Substitutions in a minibinder against a DUF2188 domain-containing protein

The target was a DUF2188 domain-containing protein from Hyphomicrobiales.

Target sequence: MGKAYYDVIGSDDNWGIRHDDDPIGEYASKEAAFEAACAAASNAIKFGHEVRITVPGQDGSGNALGTASN

Starting binder sequence: SLERQALRLTKFGMRKAKRIVLRLMRMGKPMSSHAEVELGLVDENGVEPLNIDIGADASKEIKKLVKRLVKKAQKEIDEYAEELAAEDAN

Structure prediction before any mutation:
Amino acid sequence: MGKAYYDVIGSDDNWGIRHDDDPIGEYASKEAAFEAACAAASNAIKFGHEVRITVPGQDGSGNALGTASN
Amino acid sequence: SLERQALRLTKFGMRKAKRIVLRLMRMGKPMSSHAEVELGLVDENGVEPLNIDIGADASKEIKKLVKRLVKKAQKEIDEYAEELAAEDAN
């Protein structure tokens, strides 16, 4: 029973979650990926894991946080 | 059991943390290079406190907002813990 990591990764309209070293899921927005990461983390907590979720503040190409990409 | 109550309390805290982070994302302005949400599991005492870290480069105004929101959420979590304890008392 260790710490479970869920890192939201991606940019624009292509977001995913890195769970430990494996990417899981494809989402159209950072918000959708984060909500999915929260759901996965809640499930891990049920099995006694500590969880850490990371969400990028910027998309990595210099765009401001919260720039709509739809 | 005490373990199930601690899990319910931790899930409640997760919902509070989620709402805070979603609000920050929806504000549509630069916060920092990343936002980090840390939630734990039941520790040896059954409950882990809510922790949200938005990065060191966030503005003082955003840091104050996040601290205020986390403090409010922690108070709600503590009140829920009292309700759960009262359910088992009688």

All structures and effects on binding were predicted computationally, and none was measured.

The first candidate combined p.Arg26Pro and p.Ser32Tyr. Arg26, in the binder's first helix, had grazed target Glu31 and Glu35, and binder loop residue Ser32 had grazed target Gly57 and Gln58. When the binder carried both, its predicted affinity fell sharply. No reliable binding arrangement emerged. Proline may have disrupted the helix, although the tyrosine could also have contributed.

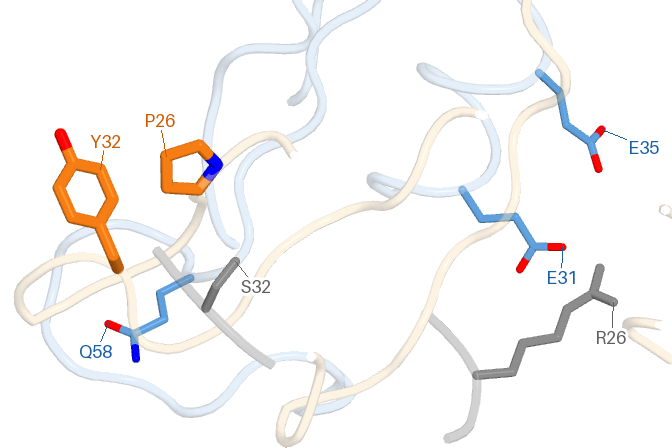
Substitutions p.Arg26Pro and p.Ser32Tyr are overlaid on the earlier pose, with old side chains gray, new ones orange, and target Glu31, Glu35 and Gln58 blue. Throughout, dashed lines are the polar contacts of just the one model drawn; some don't hold up in repeat predictions, and the text doesn't count them.

The next candidate added p.Met25Ile, p.Arg26Leu and p.Val37Lys to the starting binder. Beside Arg26, binder Met25 had rested against target Lys30, Glu31, Phe34 and Val55, while Val37, in the binder's first strand, had paired backbones with target Ile53. Here the substitutions greatly lowered predicted binding. The binder could not be placed with confidence, perhaps because helix packing suffered or lysine brought charge into a nonpolar site.

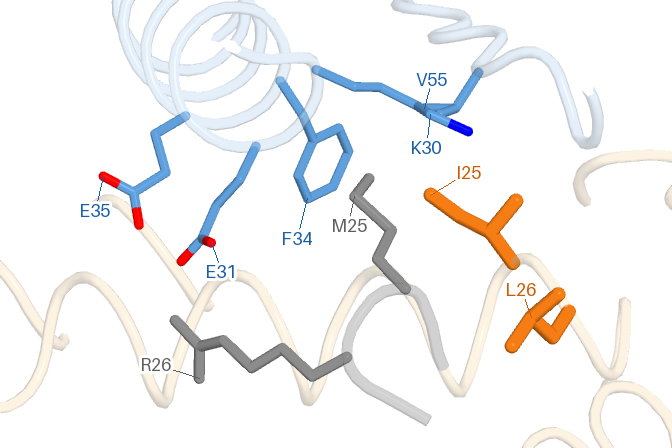
Substitutions p.Met25Ile and p.Arg26Leu are overlaid on the earlier pose beside target Lys30, Glu31, Phe34 and Val55.

Another candidate paired p.Glu36Asp with p.Val37Lys. On the binder strand, Glu36 had lightly touched target Arg52, Ile53 and Thr54, next to Val37's backbone bond. Swapped into the working design, still the starting sequence, the pair severely impaired modelled binding. Again there was no dependable pose. The recurring lysine was the likelier cause, though it was not tested alone.

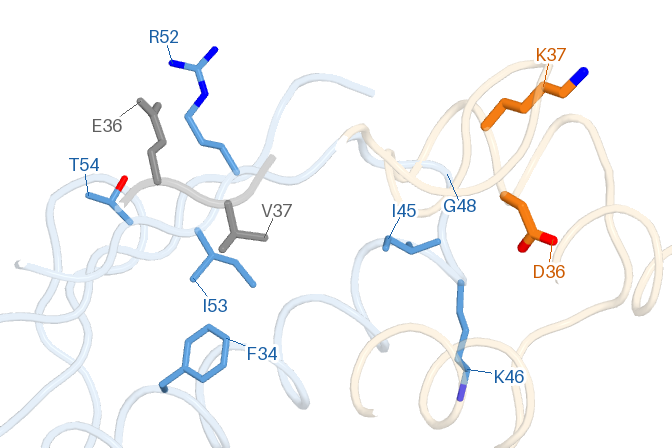
Substitutions p.Glu36Asp and p.Val37Lys are overlaid on the earlier pose near target Phe34, Arg52, Ile53 and Thr54.

Next came p.Ser32Thr, p.His34Gln and p.Ala35Ile. Binder loop residues Ser32 and His34 had skimmed the target between Val55 and Gln58, and binder Ala35 had paired its strand backbone with target Val55. For this trio, predicted binding went up, and the candidate became the working design. Binder Gln34 now lay against target Thr54, while Thr32 and Ile35 kept their predecessors' contacts. The added packing may have helped, as may isoleucine's preference for strands.

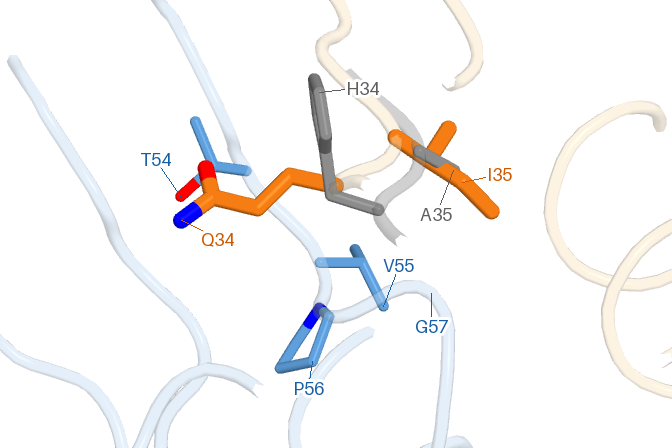
Substitutions p.His34Gln and p.Ala35Ile appear with target Thr54, Val55, Pro56 and Gly57.

The substitution p.Met31Ala shortened a binder loop residue whose backbone had hydrogen-bonded to that of target Gln58. Its computed affinity roughly equalled that of the working design, which was retained. The alanine made no lasting target contact, suggesting that this loop bond contributed little.

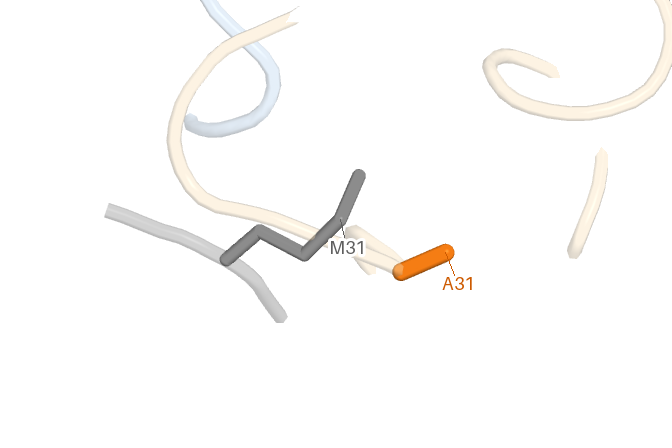
Substitution p.Met31Ala is shown with the old binder overlaid on the new pose.

Consider next p.Val21Lys with p.Gln34Arg. Binder Val21 had packed from the helix onto target Phe34, and binder Gln34 onto target Thr54. The pair badly hurt predicted binding and was dropped. No trustworthy pose remained to inspect. Burying a charge in place of valine was a plausible cost, but the arginine's effect could not be separated from it.

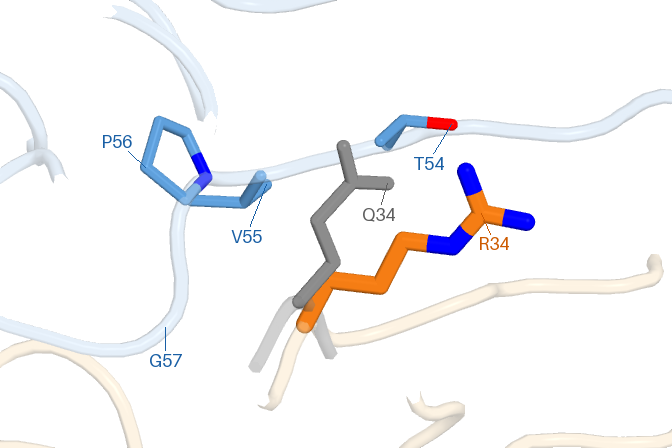
Substitution p.Gln34Arg appears with target Thr54, Val55, Pro56 and Gly57.

The following candidate carried p.Leu22Lys and p.Glu36Gly. Binder helix residue Leu22 had leaned on target Glu31 and Phe34; binder Glu36 had by now formed a salt bridge with target Arg52 and touched Thr54. With both changes, expected affinity held about steady, and neither was kept. Binder Lys22 preserved the packing and, like Lys18, formed a salt bridge to target Glu35. The glycine hardly reached the target, but binder Asp53 took up target Arg52, so gains and losses may have cancelled.

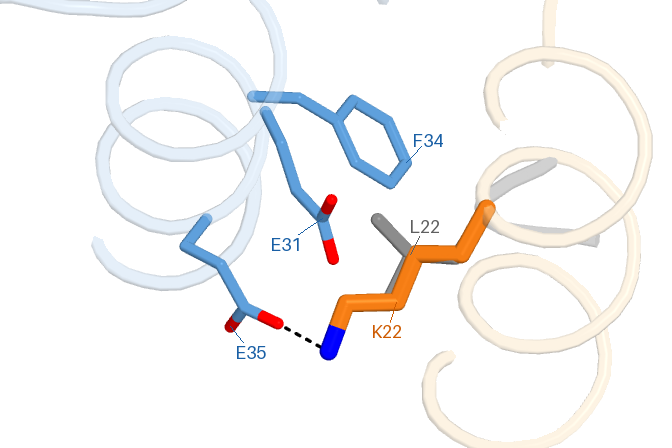
Substitution p.Leu22Lys appears with target Glu31, Phe34 and Glu35.

Substitutions p.Val37Asp and p.Glu38Leu altered the binder strand, where Val37 had bonded to the backbone of target Ile53, and Glu38 had formed a salt bridge with target Lys3 and lain against Arg52. Here the pair lowered predicted binding and was set aside. The binder shifted, losing backbone bonds to target Val51, Val55 and Gly57. Its Asp37 sat near the likewise negative target Glu50, and its Leu38 found no stable partner. Aspartate, charged and poorly suited to strands, probably disturbed the pairing.

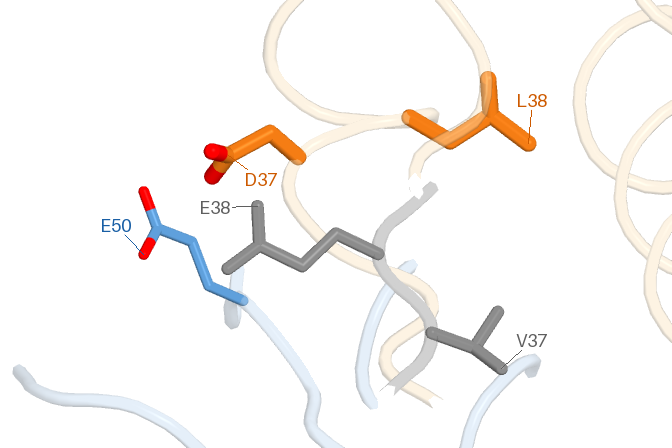
Substitutions p.Val37Asp and p.Glu38Leu appear with target Glu50, the old binder overlaid on the new pose.

The substitution p.Val21Ile added a carbon to the binder helix side chain facing target Phe34. Swapped into the working design, it impaired modelled binding, so valine stayed. Isoleucine still met the same ring, and the contacts did not explain the loss; space there may have been tight.

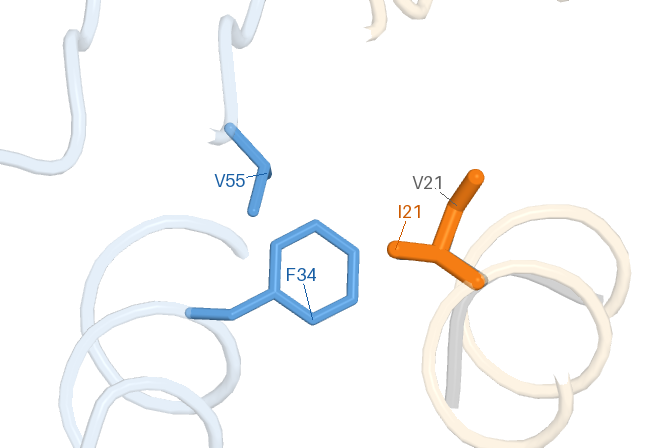
Substitution p.Val21Ile appears with target Phe34 and Val55.

Next were p.Leu22Tyr, p.Met31Tyr and p.Gly40Glu. Binder Leu22 had contacted target Glu31 and Phe34; in the binder's loops, Met31 had bonded to target Gln58 and Gly40 had brushed target Glu50. For this set, predicted binding stayed about level, and the working design was unchanged. Binder Tyr22 kept the packing and hydrogen-bonded to target Glu35, which also gained a salt bridge from binder Lys18. However, binder Tyr31 lost contact and Glu40 pressed against the like-charged target Glu50, possibly offsetting those gains.

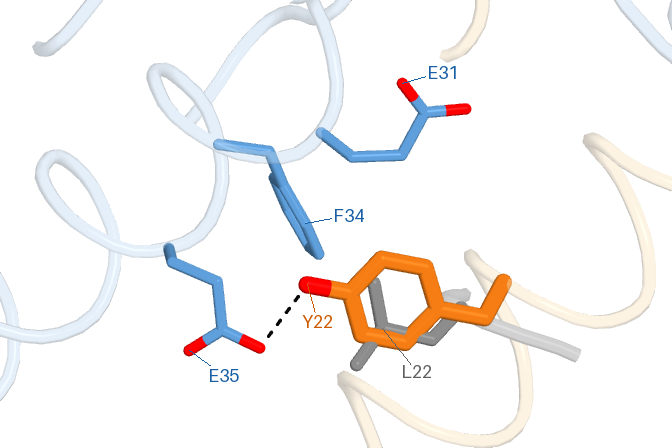
Substitution p.Leu22Tyr appears with target Glu31, Phe34 and Glu35.

Another candidate joined p.Leu7Asp and p.Glu48Leu. Binder helix residue Leu7 had rested on target Lys46, and binder loop residue Glu48 had lain near target Glu50. The predicted affinity exceeded that of the working design, and both substitutions were carried forward. Binder Asp7 still met target Lys46, binder Leu48 had no consistent contact, and binder Leu41 gained packing against target His49. Placing an acid beside lysine and removing one beside glutamate could each have improved the charge match.

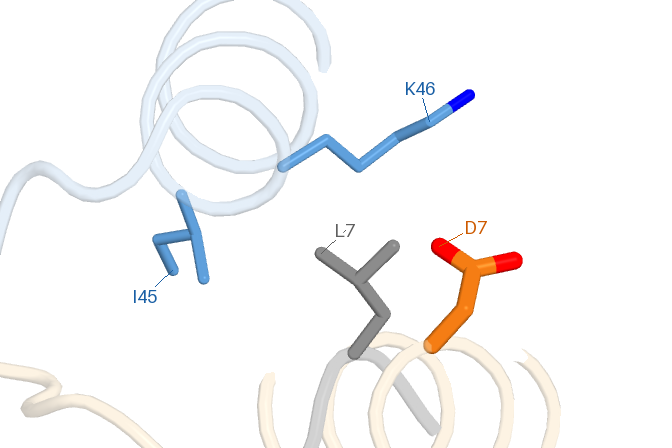
Substitution p.Leu7Asp appears with target Ile45 and Lys46.

Now take p.Val21Leu, again at the binder helix position touching target Phe34. It hurt computed binding and was not kept. Leucine reached target Val55 as well, but binder Met14 lost target Ile53, and binder Arg26 lost a salt bridge to target Glu31. Together with the isoleucine result, this suggested that extra bulk here kept the helix from seating closely.

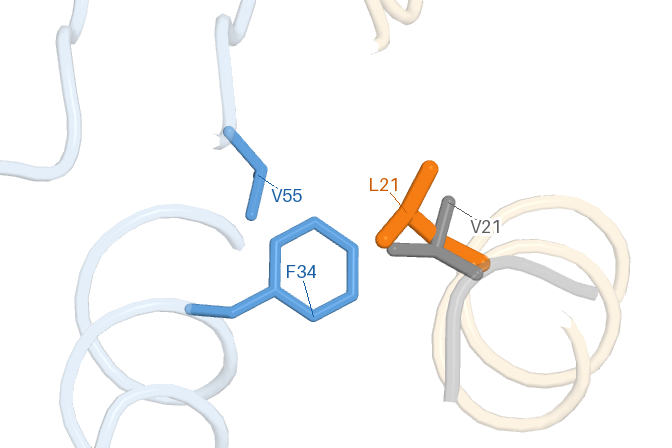
Substitution p.Val21Leu appears with target Phe34 and Val55.

The substitution p.Leu41Pro changed a binder loop residue that had contacted target Ile45, Gly48 and His49. When the binder carried it, predicted affinity rose, giving a new working design. Proline lay against target Gly48, His49 and Glu50. Binder Lys18 gained a salt bridge to target Glu35, although binder Ser33 lost its bond to target Gly57 and binder Glu38 neared target Glu50. Proline restricts the backbone and may have held the loop in a favorable shape.

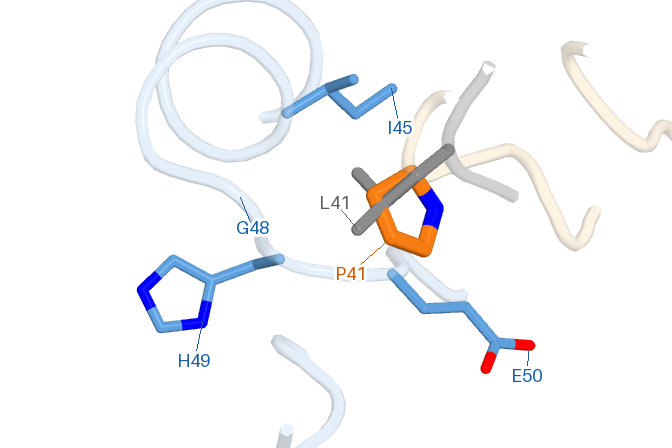
Substitution p.Leu41Pro appears with target Ile45, Gly48, His49 and Glu50.

Then came p.Lys11Asn and p.Glu38Ile. Binder helix residue Lys11 had lacked a steady partner, while binder Glu38 had formed salt bridges with target Lys3 and Arg52 but sat close to Glu50. For this pair, modelled binding went up, and both were adopted. Binder Asn11 hydrogen-bonded to target Lys46, and binder Ile38 packed against target Glu50 and Arg52. The new bond, reduced repulsion and a strand-favoring side chain may together have outweighed the lost salt bridges.

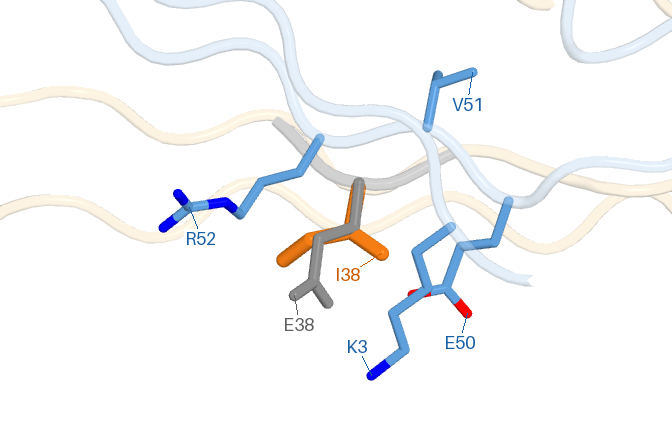
Substitution p.Glu38Ile appears with target Lys3, Glu50, Val51 and Arg52.

The next candidate carried p.Thr10Ile and p.Val37Ile. Binder helix residue Thr10 had nestled against target Ser42, Ile45 and Lys46, and binder Val37 had paired with target Ile53. Expected affinity about equalled that of the working design, which stayed. Binder Ile10 kept the same neighbors, and Ile37 kept its backbone bond while adding packing against target Phe34 and Ile53. Both sites seemed to tolerate similarly branched side chains, though more contact brought no clear benefit.

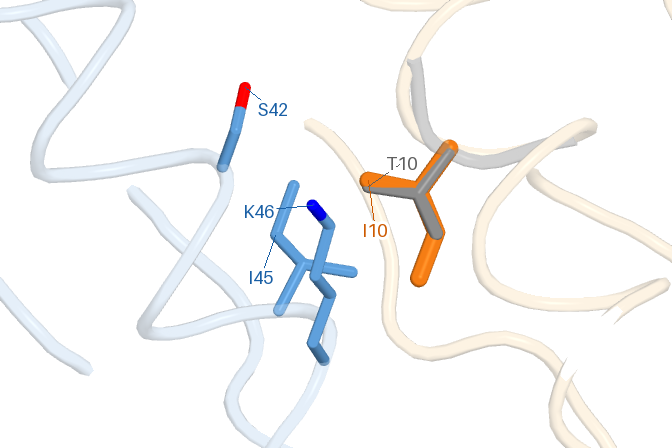
Substitution p.Thr10Ile appears with target Ser42, Ile45 and Lys46.

Turn to p.Met14Ser, p.Glu36Gly and p.Leu39Tyr. Binder Met14 had reached from the helix to target Cys38, Ala41 and Ile53. On the binder strand, Glu36 had engaged target Arg52 and Thr54, and Leu39 had touched target Ile45 and paired with Val51. The trio greatly hurt predicted binding and was discarded. Serine and glycine made only glancing contacts, while tyrosine kept the leucine's partners. Since this glycine had been tolerated earlier, losing methionine's nonpolar packing seemed a likelier cause, though tyrosine's bulk could have contributed.

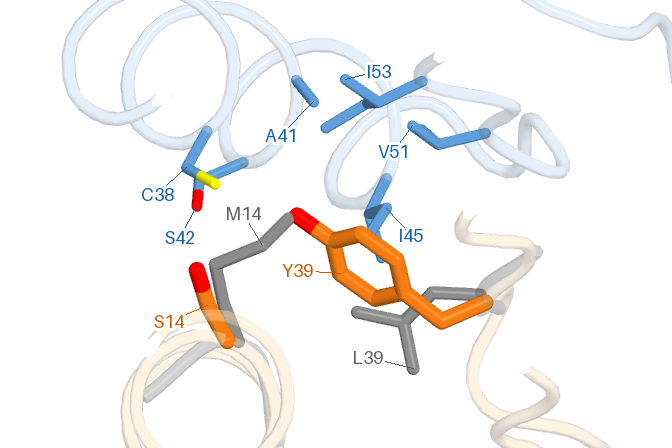
Substitutions p.Met14Ser and p.Leu39Tyr appear with target Cys38, Ala41, Ile45, Val51 and Ile53.

Substitutions p.Met14Tyr and p.Leu22Gly changed the binder helix, where Met14 had covered target Cys38, Ala41 and Ile53, and Leu22 had covered target Glu31 and Phe34. Here the pair sharply lowered computed binding and was rejected. Tyrosine retained only target Cys38, and glycine made no persistent contact. The rigid ring may have fitted poorly, while glycine may have cost both packing and helix stability.

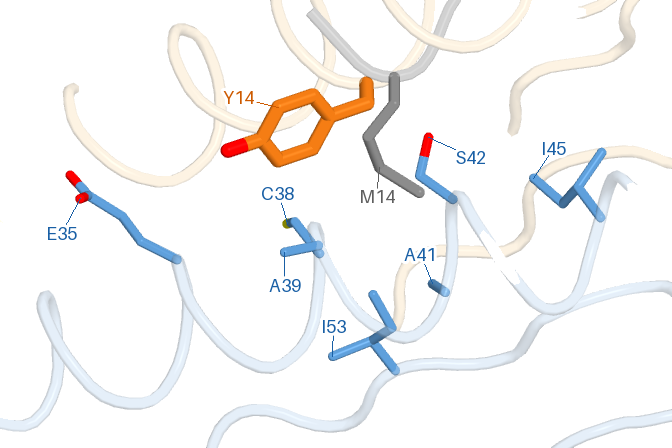
Substitution p.Met14Tyr appears with target Cys38, Ala41, Ser42, Ile45 and Ile53.

The best design overall carried p.Leu7Asp, p.Lys11Asn, p.Ser32Thr, p.His34Gln, p.Ala35Ile, p.Glu38Ile, p.Leu41Pro and p.Glu48Leu. It was predicted to bind far better than the start, with a confidently modelled interface.

Final binder sequence: SLERQADRLTNFGMRKAKRIVLRLMRMGKPMTSQIEVILGPVDENGVLPLNIDIGADASKEIKKLVKRLVKKAQKEIDEYAEELAAEDAN

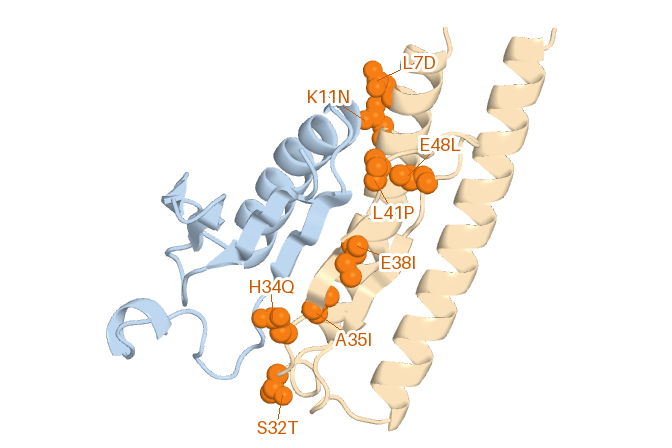
The whole final complex shows the target in pale blue and the binder in pale orange, with side chains that differ from the start as orange spheres.

The predictions favored a binder that laid a helix along the target's helix from Lys30 to Lys46 and paired a strand with target Val51, Ile53 and Val55. On the binder helix, they favored flexible, nonpolar Met14 and small Val21, with Thr10 and Met25 supplying further packing and a side chain at position 22 long enough to reach target Phe34. On the binder strand, they favored nonpolar residues at 35, 37, 38 and 39, followed by proline at loop position 41. Polar binder residues Asp7 and Asn11 suited target Lys46, and binder Gln34 suited target Thr54, although each arrived with other substitutions.

The predictions argued most directly against enlarging binder Val21. From combined substitutions, and so less certainly, they also disfavored charge at binder positions 21 and 37, serine or tyrosine at 14, proline or glycine within the helix, and acidic side chains near target Glu50.